The surface we are looking at belongs to a thiamine-binding protein domain-containing protein. It runs from the lysine-bearing end of a helix, across a short loop, to the start of the chain and a neighbouring polar loop.

Here is the target: MILAEITYIPIGEGTSASKYVNAALAEFKKMGIAFYPNSMGTVIEAKDLETIFEAVKRGEEAIIQKGIKRVETYLKIDHRIDAENSVQKKISELKY

And here is our starting minibinder, 64 residues long: SPKKKRVAELAKEVRELIKEVKEKGYKDRAYTYTQMLKEALKEKPDEAIEYSEGIIRQLKTFLQ

The two are predicted to dock like this:
Amino acid sequence: MILAEITYIPIGEGTSASKYVNAALAEFKKMGIAFYPNSMGTVIEAKDLETIFEAVKRGEEAIIQKGIKRVETYLKIDHRIDAENSVQKKISELKY
Amino acid sequence: SPKKKRVAELAKEVRELIKEVKEKGYKDRAYTYTQMLKEALKEKPDEAIEYSEGIIRQLKTFLQ
């Protein structure tokens, strides 16, 4: 599995971003991909890069459909091929 | 209704795929998709159909 963190920053619609972020999360749900919202963005799990990029694209399209005319998108990809990669596994390895 | 019957059929297929994921030893992934199906089934039939079809696609891709 590949992990990716996505942050959408809608520009020009005031300070409330939740309706735009919710539109993107609905697309991830429609795709059936596991997603993990947090205070700074959303982490997703997918088997391949094609699915990651499709998720990013559909999320942006959904945000634009809500009426925003400009969105900045940040994408961070953790692609490892030597071991299983998941949100739960990475969290379970943390000690604090 | 025909949509509710379709939802039940899709949910059955999702549960069968989740069982295969669990049998392969991916219990965390099986748990995640169990919760995702549960949330999908709270939606109206049209959305529940679409979400369940997406889950099936991803689970089949994972299992191939």
């Amino acid at each position: 599995m590949i992990l990716a963190e996505i942050t959408y920053i809608p520009i020009g619609e005031g300070t409330s971003a939740s309706k735009y972020v919710n539109a993107a999360l609905a697309e991830f749900k429609k795709m059936g991909i596991a997603f993990y919202p947090n205070s700074m963005g959303t982490v997703i799990e997918a088997k391949d890069l094609e699915t990651i990029f499709e998720a990013v694209k559909r999320g942006e399209e959904a945000i634009i459909q809500k009426g925003i005319k400009r969105v900045e998108t940040y994408l961070k990809i953790d692609h490892r091929i030597d071991a299983e990669n998941s949100v739960q596994k990475k969290i379970s390895e943390l000690k604090y | 209704s025909p949509k509710k019957k379709r939802v039940a059929e899709l949910a059955k297929e999702v549960r069968e795929l989740i069982k295969e994921v669990k049998e392969k030893g991916y219990k965390d992934r099986a748990y995640t998709y169990t919760q995702m199906l549960k949330e999908a089934l709270k939606e109206k039939p049209d959305e529940a159909i679409e979400y369940s079809e997406g889950i099936i696609r991803q689970l089949k891709t994972f299992l191939q």

Every structure and outcome here reflects how a prediction model sees the interface, and none comes from the lab. Each mutant is made from the best design so far, which we call the baseline, and compared with it.

We begin with Glu43Ile, in a binder loop, where the glutamate forms a salt bridge with the target's Lys29. The mutant is predicted to bind more weakly, so we keep the baseline. The model cannot place this variant reliably, but the likely cost is the charge pair, which isoleucine cannot form.

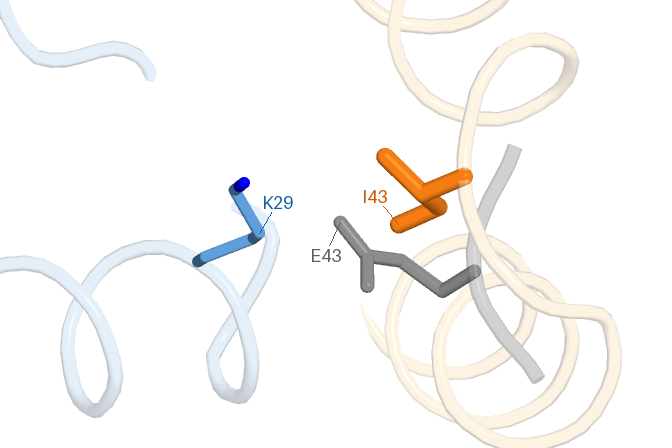
Glu43Ile beside target Lys29, with the old side chain in gray, the new one in orange and the target's residue in blue. Throughout, dashed lines are the polar contacts of just the one model drawn; the text goes by what most predictions agree on, which may be fewer bonds.

Next, Asp28Tyr comes with Glu50Arg. Asp28, in the binder's second helix, rests against target Gln88, and Glu50, in the third, against target Lys30. The pair scores far below the baseline and has no dependable pose. Arginine may repel the lysine, or tyrosine may crowd its neighbours; we cannot separate the two.

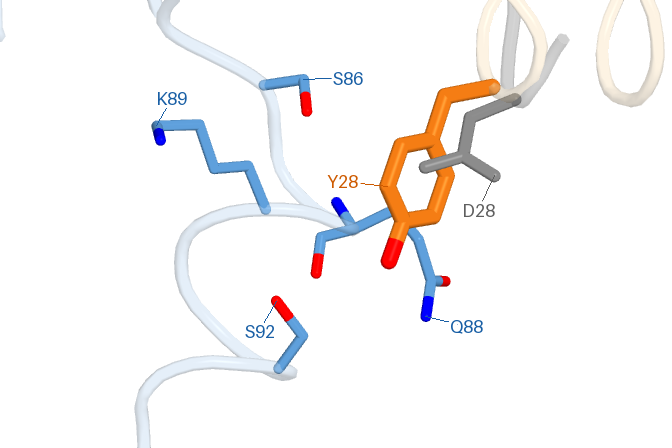
Asp28Tyr, laid onto the baseline's pose, with target Ser86, Gln88, Lys89 and Ser92.

Tyr33Phe removes a hydroxyl on the second helix that hydrogen-bonds to the backbone of target Gly32. The mutation is predicted to be tolerated, scoring about level, and the baseline stays. Phenylalanine only grazes Gly32, which suggests that the hydrogen bond adds little as long as the ring remains.

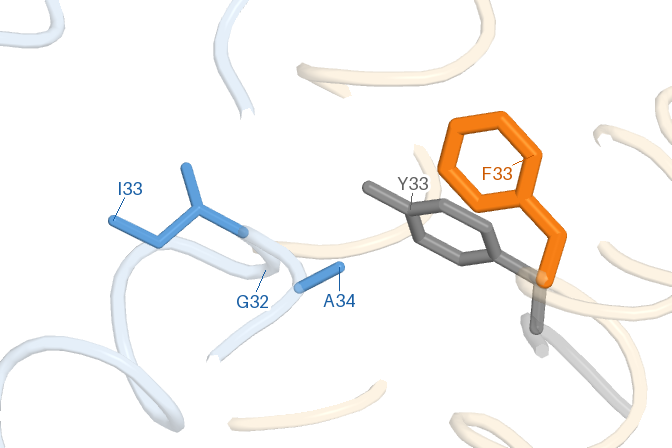
Tyr33Phe beside target Gly32, Ile33 and Ala34.

Now take that same tyrosine by Gly32 and make Tyr33Asp, along with Tyr51Arg in the third helix, where the ring lies on target Lys29 and Lys30. By the model, this mutant is far less likely to bind. No trustworthy pose emerges. Plausibly, charged groups are poor substitutes for aromatic surface here, though either mutation could be responsible.

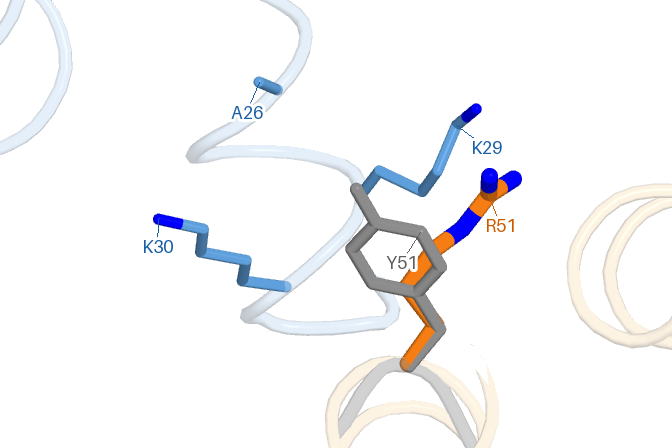
Tyr51Arg, laid onto the baseline's pose, with target Ala26, Lys29 and Lys30.

Tyr51Asp, on its own, exchanges the ring on those two lysines for an acid. It is expected to be a weaker binder, and we set it aside. Its placement is uncertain, but lysine has a long hydrocarbon stem, and a ring covering that stem probably offers more than a short side chain of opposite charge.

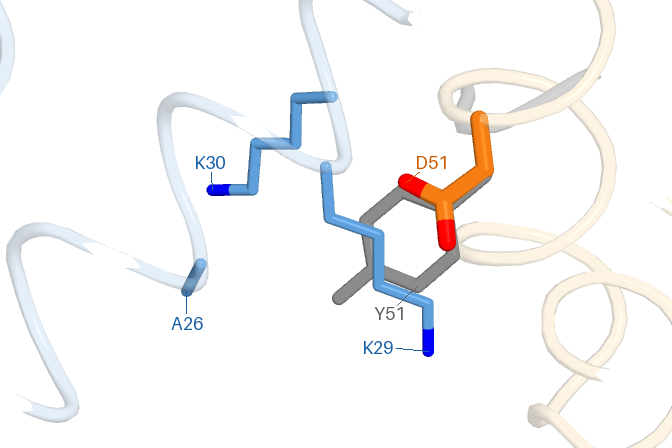
Tyr51Asp near target Ala26, Lys29 and Lys30.

Asp28Asn and Gln58Glu both preserve shape while changing charge. Binder Asp28 touches target Gln88, while Gln58, in the third helix, hydrogen-bonds to the backbone of target Met31 and lies against Gly32 and Ile33. Together they are predicted to be severely damaging. Without a reliable complex we can only infer a cause: glutamate cannot donate a hydrogen bond to a backbone carbonyl as glutamine can. Asp28Asn may contribute too.

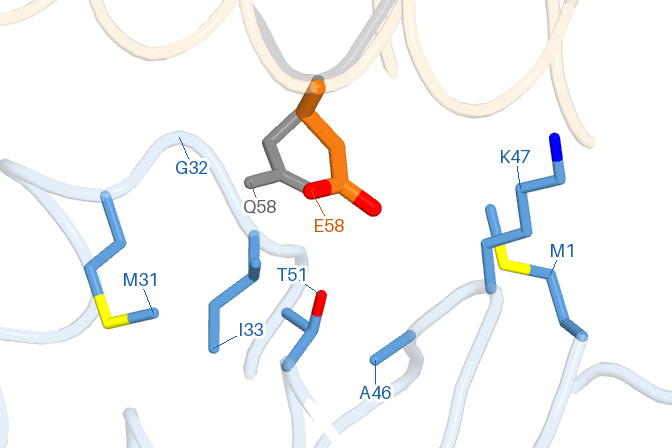
Gln58Glu among target residues including Met31, Gly32 and Ile33.

Glu50Ile and Ile55Met both fall in the third helix, where Glu50 leans on target Lys30 and Ile55 just brushes Gly32. This mutant scores above the baseline and takes its place. Ile50 still lies on Lys30, Met55 lightly touches target Met31 and Gly32, and binder Gln64 gains a backbone hydrogen bond to target Lys47. Nonpolar contact with the lysine's stem may help, but neither mutation is tested alone.

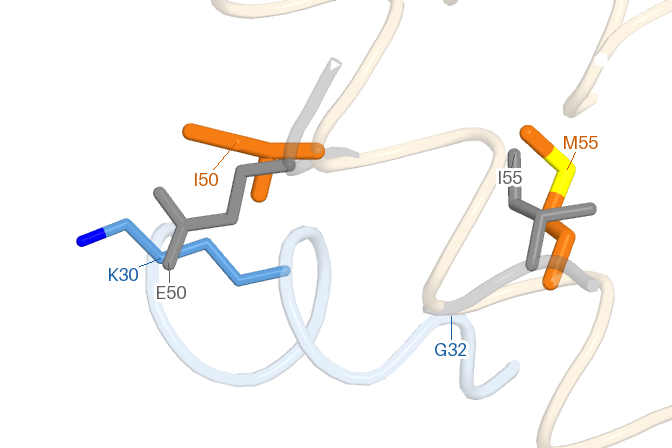
Glu50Ile and Ile55Met with target Lys30 and Gly32.

Arg29Gln changes a second-helix residue that, in this baseline, rests on target Met1. The mutant is predicted to bind more tightly, and we carry it forward. Glutamine keeps that contact and adds a hydrogen bond to the backbone of target Asn85. Elsewhere, binder Tyr26 gains contact with target Met1 and Lys47, and Asp28 with Ser86, while binder Thr61 and Gln64 lose their backbone hydrogen bonds to Lys47. Perhaps the shorter side chain lets this end of the helix settle closer.

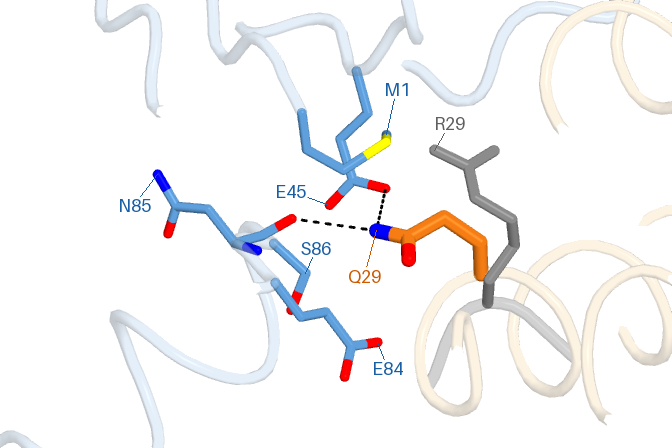
Arg29Gln with target Met1, Glu45, Glu84, Asn85 and Ser86.

Ile56Val trims a third-helix residue that has no lasting contact with the target. It is expected to be a stronger binder and becomes the baseline. Valine makes no consistent contact either, so the contacts do not explain the gain.

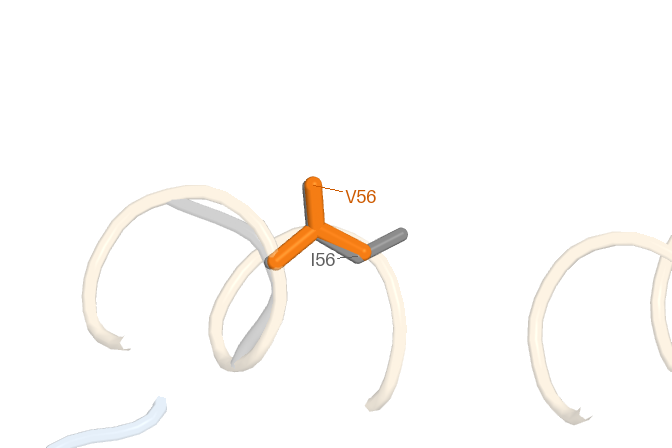
Ile56Val, with no target residue close enough to draw.

Now we pair Gln29His with Phe62Tyr. At this point Gln29 touches target Met1 and hydrogen-bonds to Glu45 and the Asn85 backbone; Phe62, in the third helix, lies on target Met1 and Lys47. The model finds this mutant more likely to bind, so both mutations stay.

His29 nestles against target Met1, Glu45, Glu84 and Ser86, keeps the bond to Asn85, and hydrogen-bonds to Glu84 through both side chain and backbone. The backbones of binder Lys27 and Asp28 also bond to Glu84, although Tyr26 loses touch with Lys47. Tyr62 keeps the phenylalanine's partners. The network around Glu84 is an appealing explanation, since the free amides at the start of a helix suit a carboxylate, but we cannot credit either mutation alone.

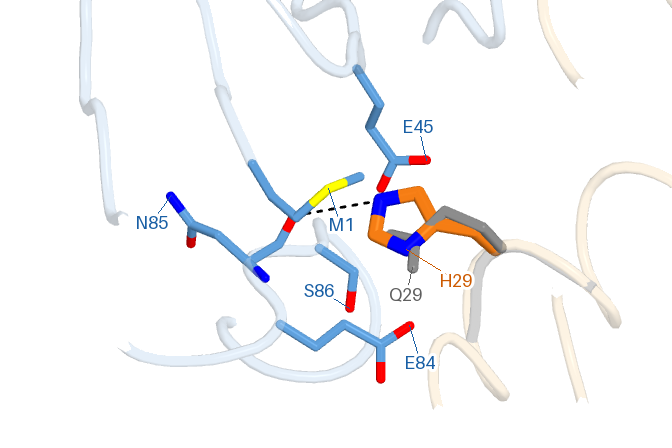
Gln29His with target Met1, Glu45, Glu84, Asn85 and Ser86.

Tyr62Lys then replaces the ring lying on target Met1 and Lys47. It is predicted to bind far more weakly. The model settles on no convincing arrangement; presumably lysine gives up the broad packing surface while bringing a positive charge next to Lys47.

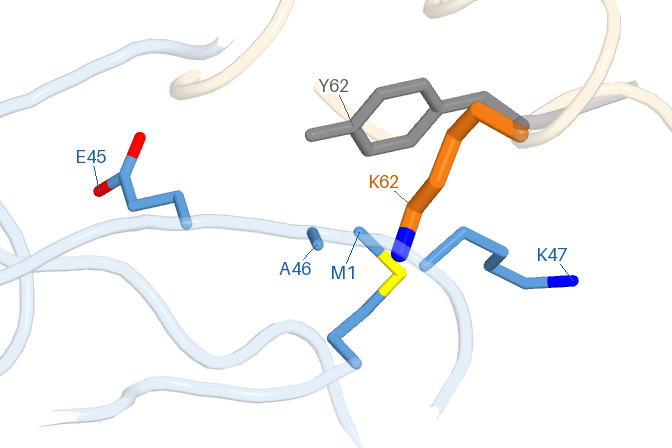
Tyr62Lys, laid onto the baseline's pose, with target Met1, Glu45, Ala46 and Lys47.

Thr32Asp and Tyr33Ser alter neighbours in the second helix, which hydrogen-bond to target Tyr36 and the Gly32 backbone, respectively. The mutant scores far below the baseline, and its contacts cannot be read with confidence. Losing the ring at position 33 would fit what we saw with phenylalanine and aspartate, but the new charge at 32 could matter as much.

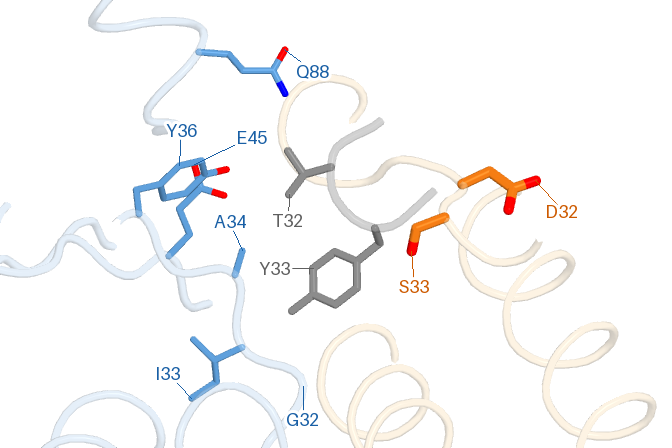
Thr32Asp and Tyr33Ser, laid onto the baseline's pose, with target residues including Gly32, Ala34 and Tyr36.

Met36Thr is combined with Arg57Tyr. The methionine, in the second helix, covers target Gly32 and Ala34, while the arginine, in the third, only skims Lys30. The combination is predicted to be highly damaging, with no secure pose. A short, branched threonine may fail to reach the target's loop, though the added tyrosine could also interfere.

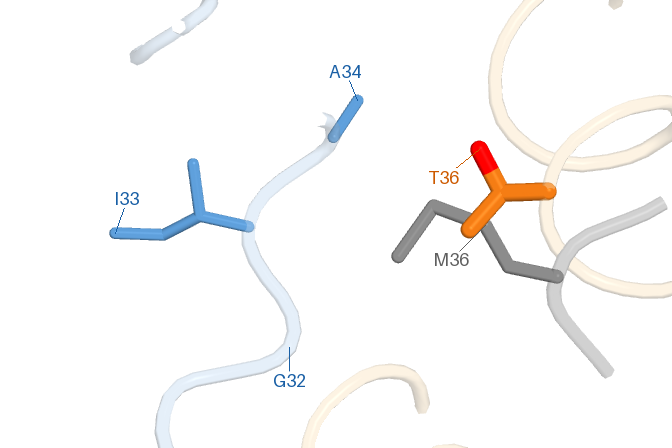
Met36Thr beside target Gly32, Ile33 and Ala34.

Arg57Asp reverses the charge of that same arginine at the edge of target Lys30. It scores on a par with the baseline, which we retain. Aspartate has no persistent target contact, so the arginine seems dispensable. That points some suspicion at Met36Thr in the previous mutant, without clearing a bulky tyrosine at 57.

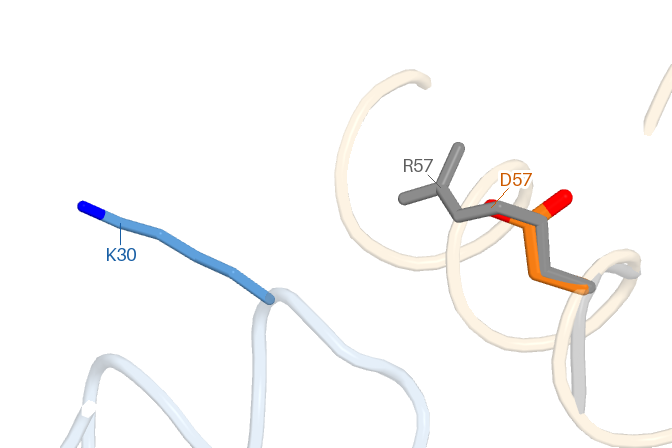
Arg57Asp near target Lys30.

Gln58Lys returns to the glutamine that bonds to the target's Met31 backbone and sits against Gly32 and Ile33. This is expected to be a much weaker binder, and the model cannot dock it with any certainty. Taken with the earlier glutamate mutant, the result suggests that this snug site suits a neutral amide better than either charge.

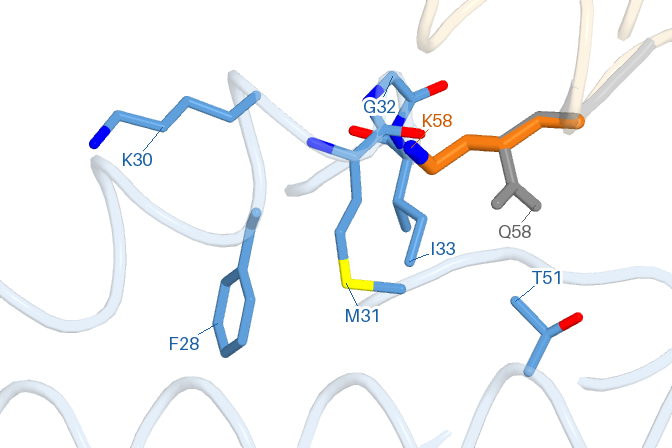
Gln58Lys, laid onto the baseline's pose, with target residues including Met31, Gly32 and Ile33.

Gly25Leu adds a side chain in the loop before the binder's second helix, where glycine makes only glancing contact with target Glu84. By the model, the mutant is far less likely to bind. We have no firm pose to inspect. Glycine allows backbone angles that leucine disfavors, so the mutation may distort the turn, or simply crowd Glu84.

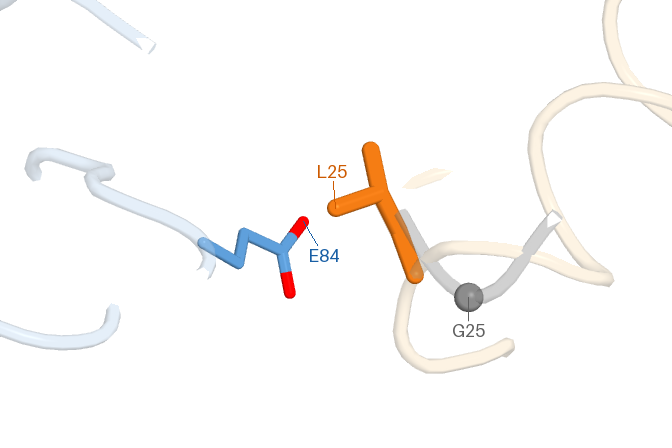
Gly25Leu, laid onto the baseline's pose, with target Glu84.

The best design overall is therefore the one reached with Gln29His and Phe62Tyr. Relative to the start it carries Arg29His, Glu50Ile, Ile55Met, Ile56Val and Phe62Tyr. It scores far above the starting design, and the model is confident in its interface.

Here is its sequence: SPKKKRVAELAKEVRELIKEVKEKGYKDHAYTYTQMLKEALKEKPDEAIIYSEGMVRQLKTYLQ

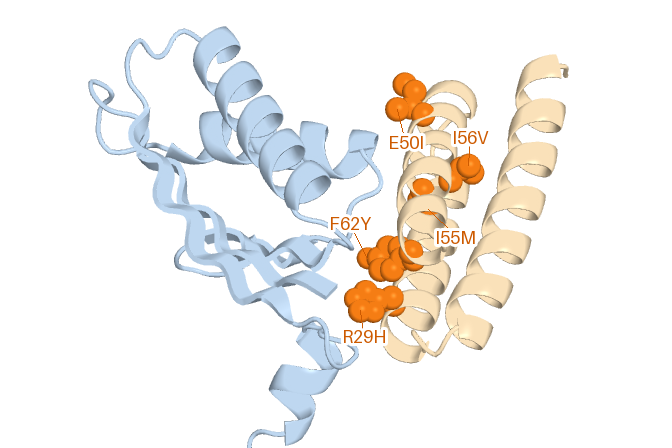
The whole final complex, with the target in pale blue, the binder in pale orange and the side chains that differ from the start as orange spheres.

So what does this target want? At its Lys29 and Lys30, the predictions favor a glutamate at binder position 43 for the salt bridge and an aromatic ring at 51 along the lysine stems, with isoleucine fitting at 50. Across the target's Met31 to Ala34, they favor a neutral glutamine at 58 and a ring at 33, whose hydroxyl appears optional. Binder Met36 and Thr32 look worth keeping, although each was changed only alongside another residue.

Around target Met1, Lys47 and Glu84, the predictions favor an aromatic residue at 62, glycine in the turn at 25, and a compact hydrogen-bonding side chain at 29, either glutamine or, together with Tyr62, histidine. They also prefer valine at 56, for reasons the contacts leave open. They argue against trading interface rings for charged side chains, putting a charge at 58, or adding bulk at 25. And a lysine on the target is not always a call for an acid on the binder: here, covering its stem can be what the model prefers.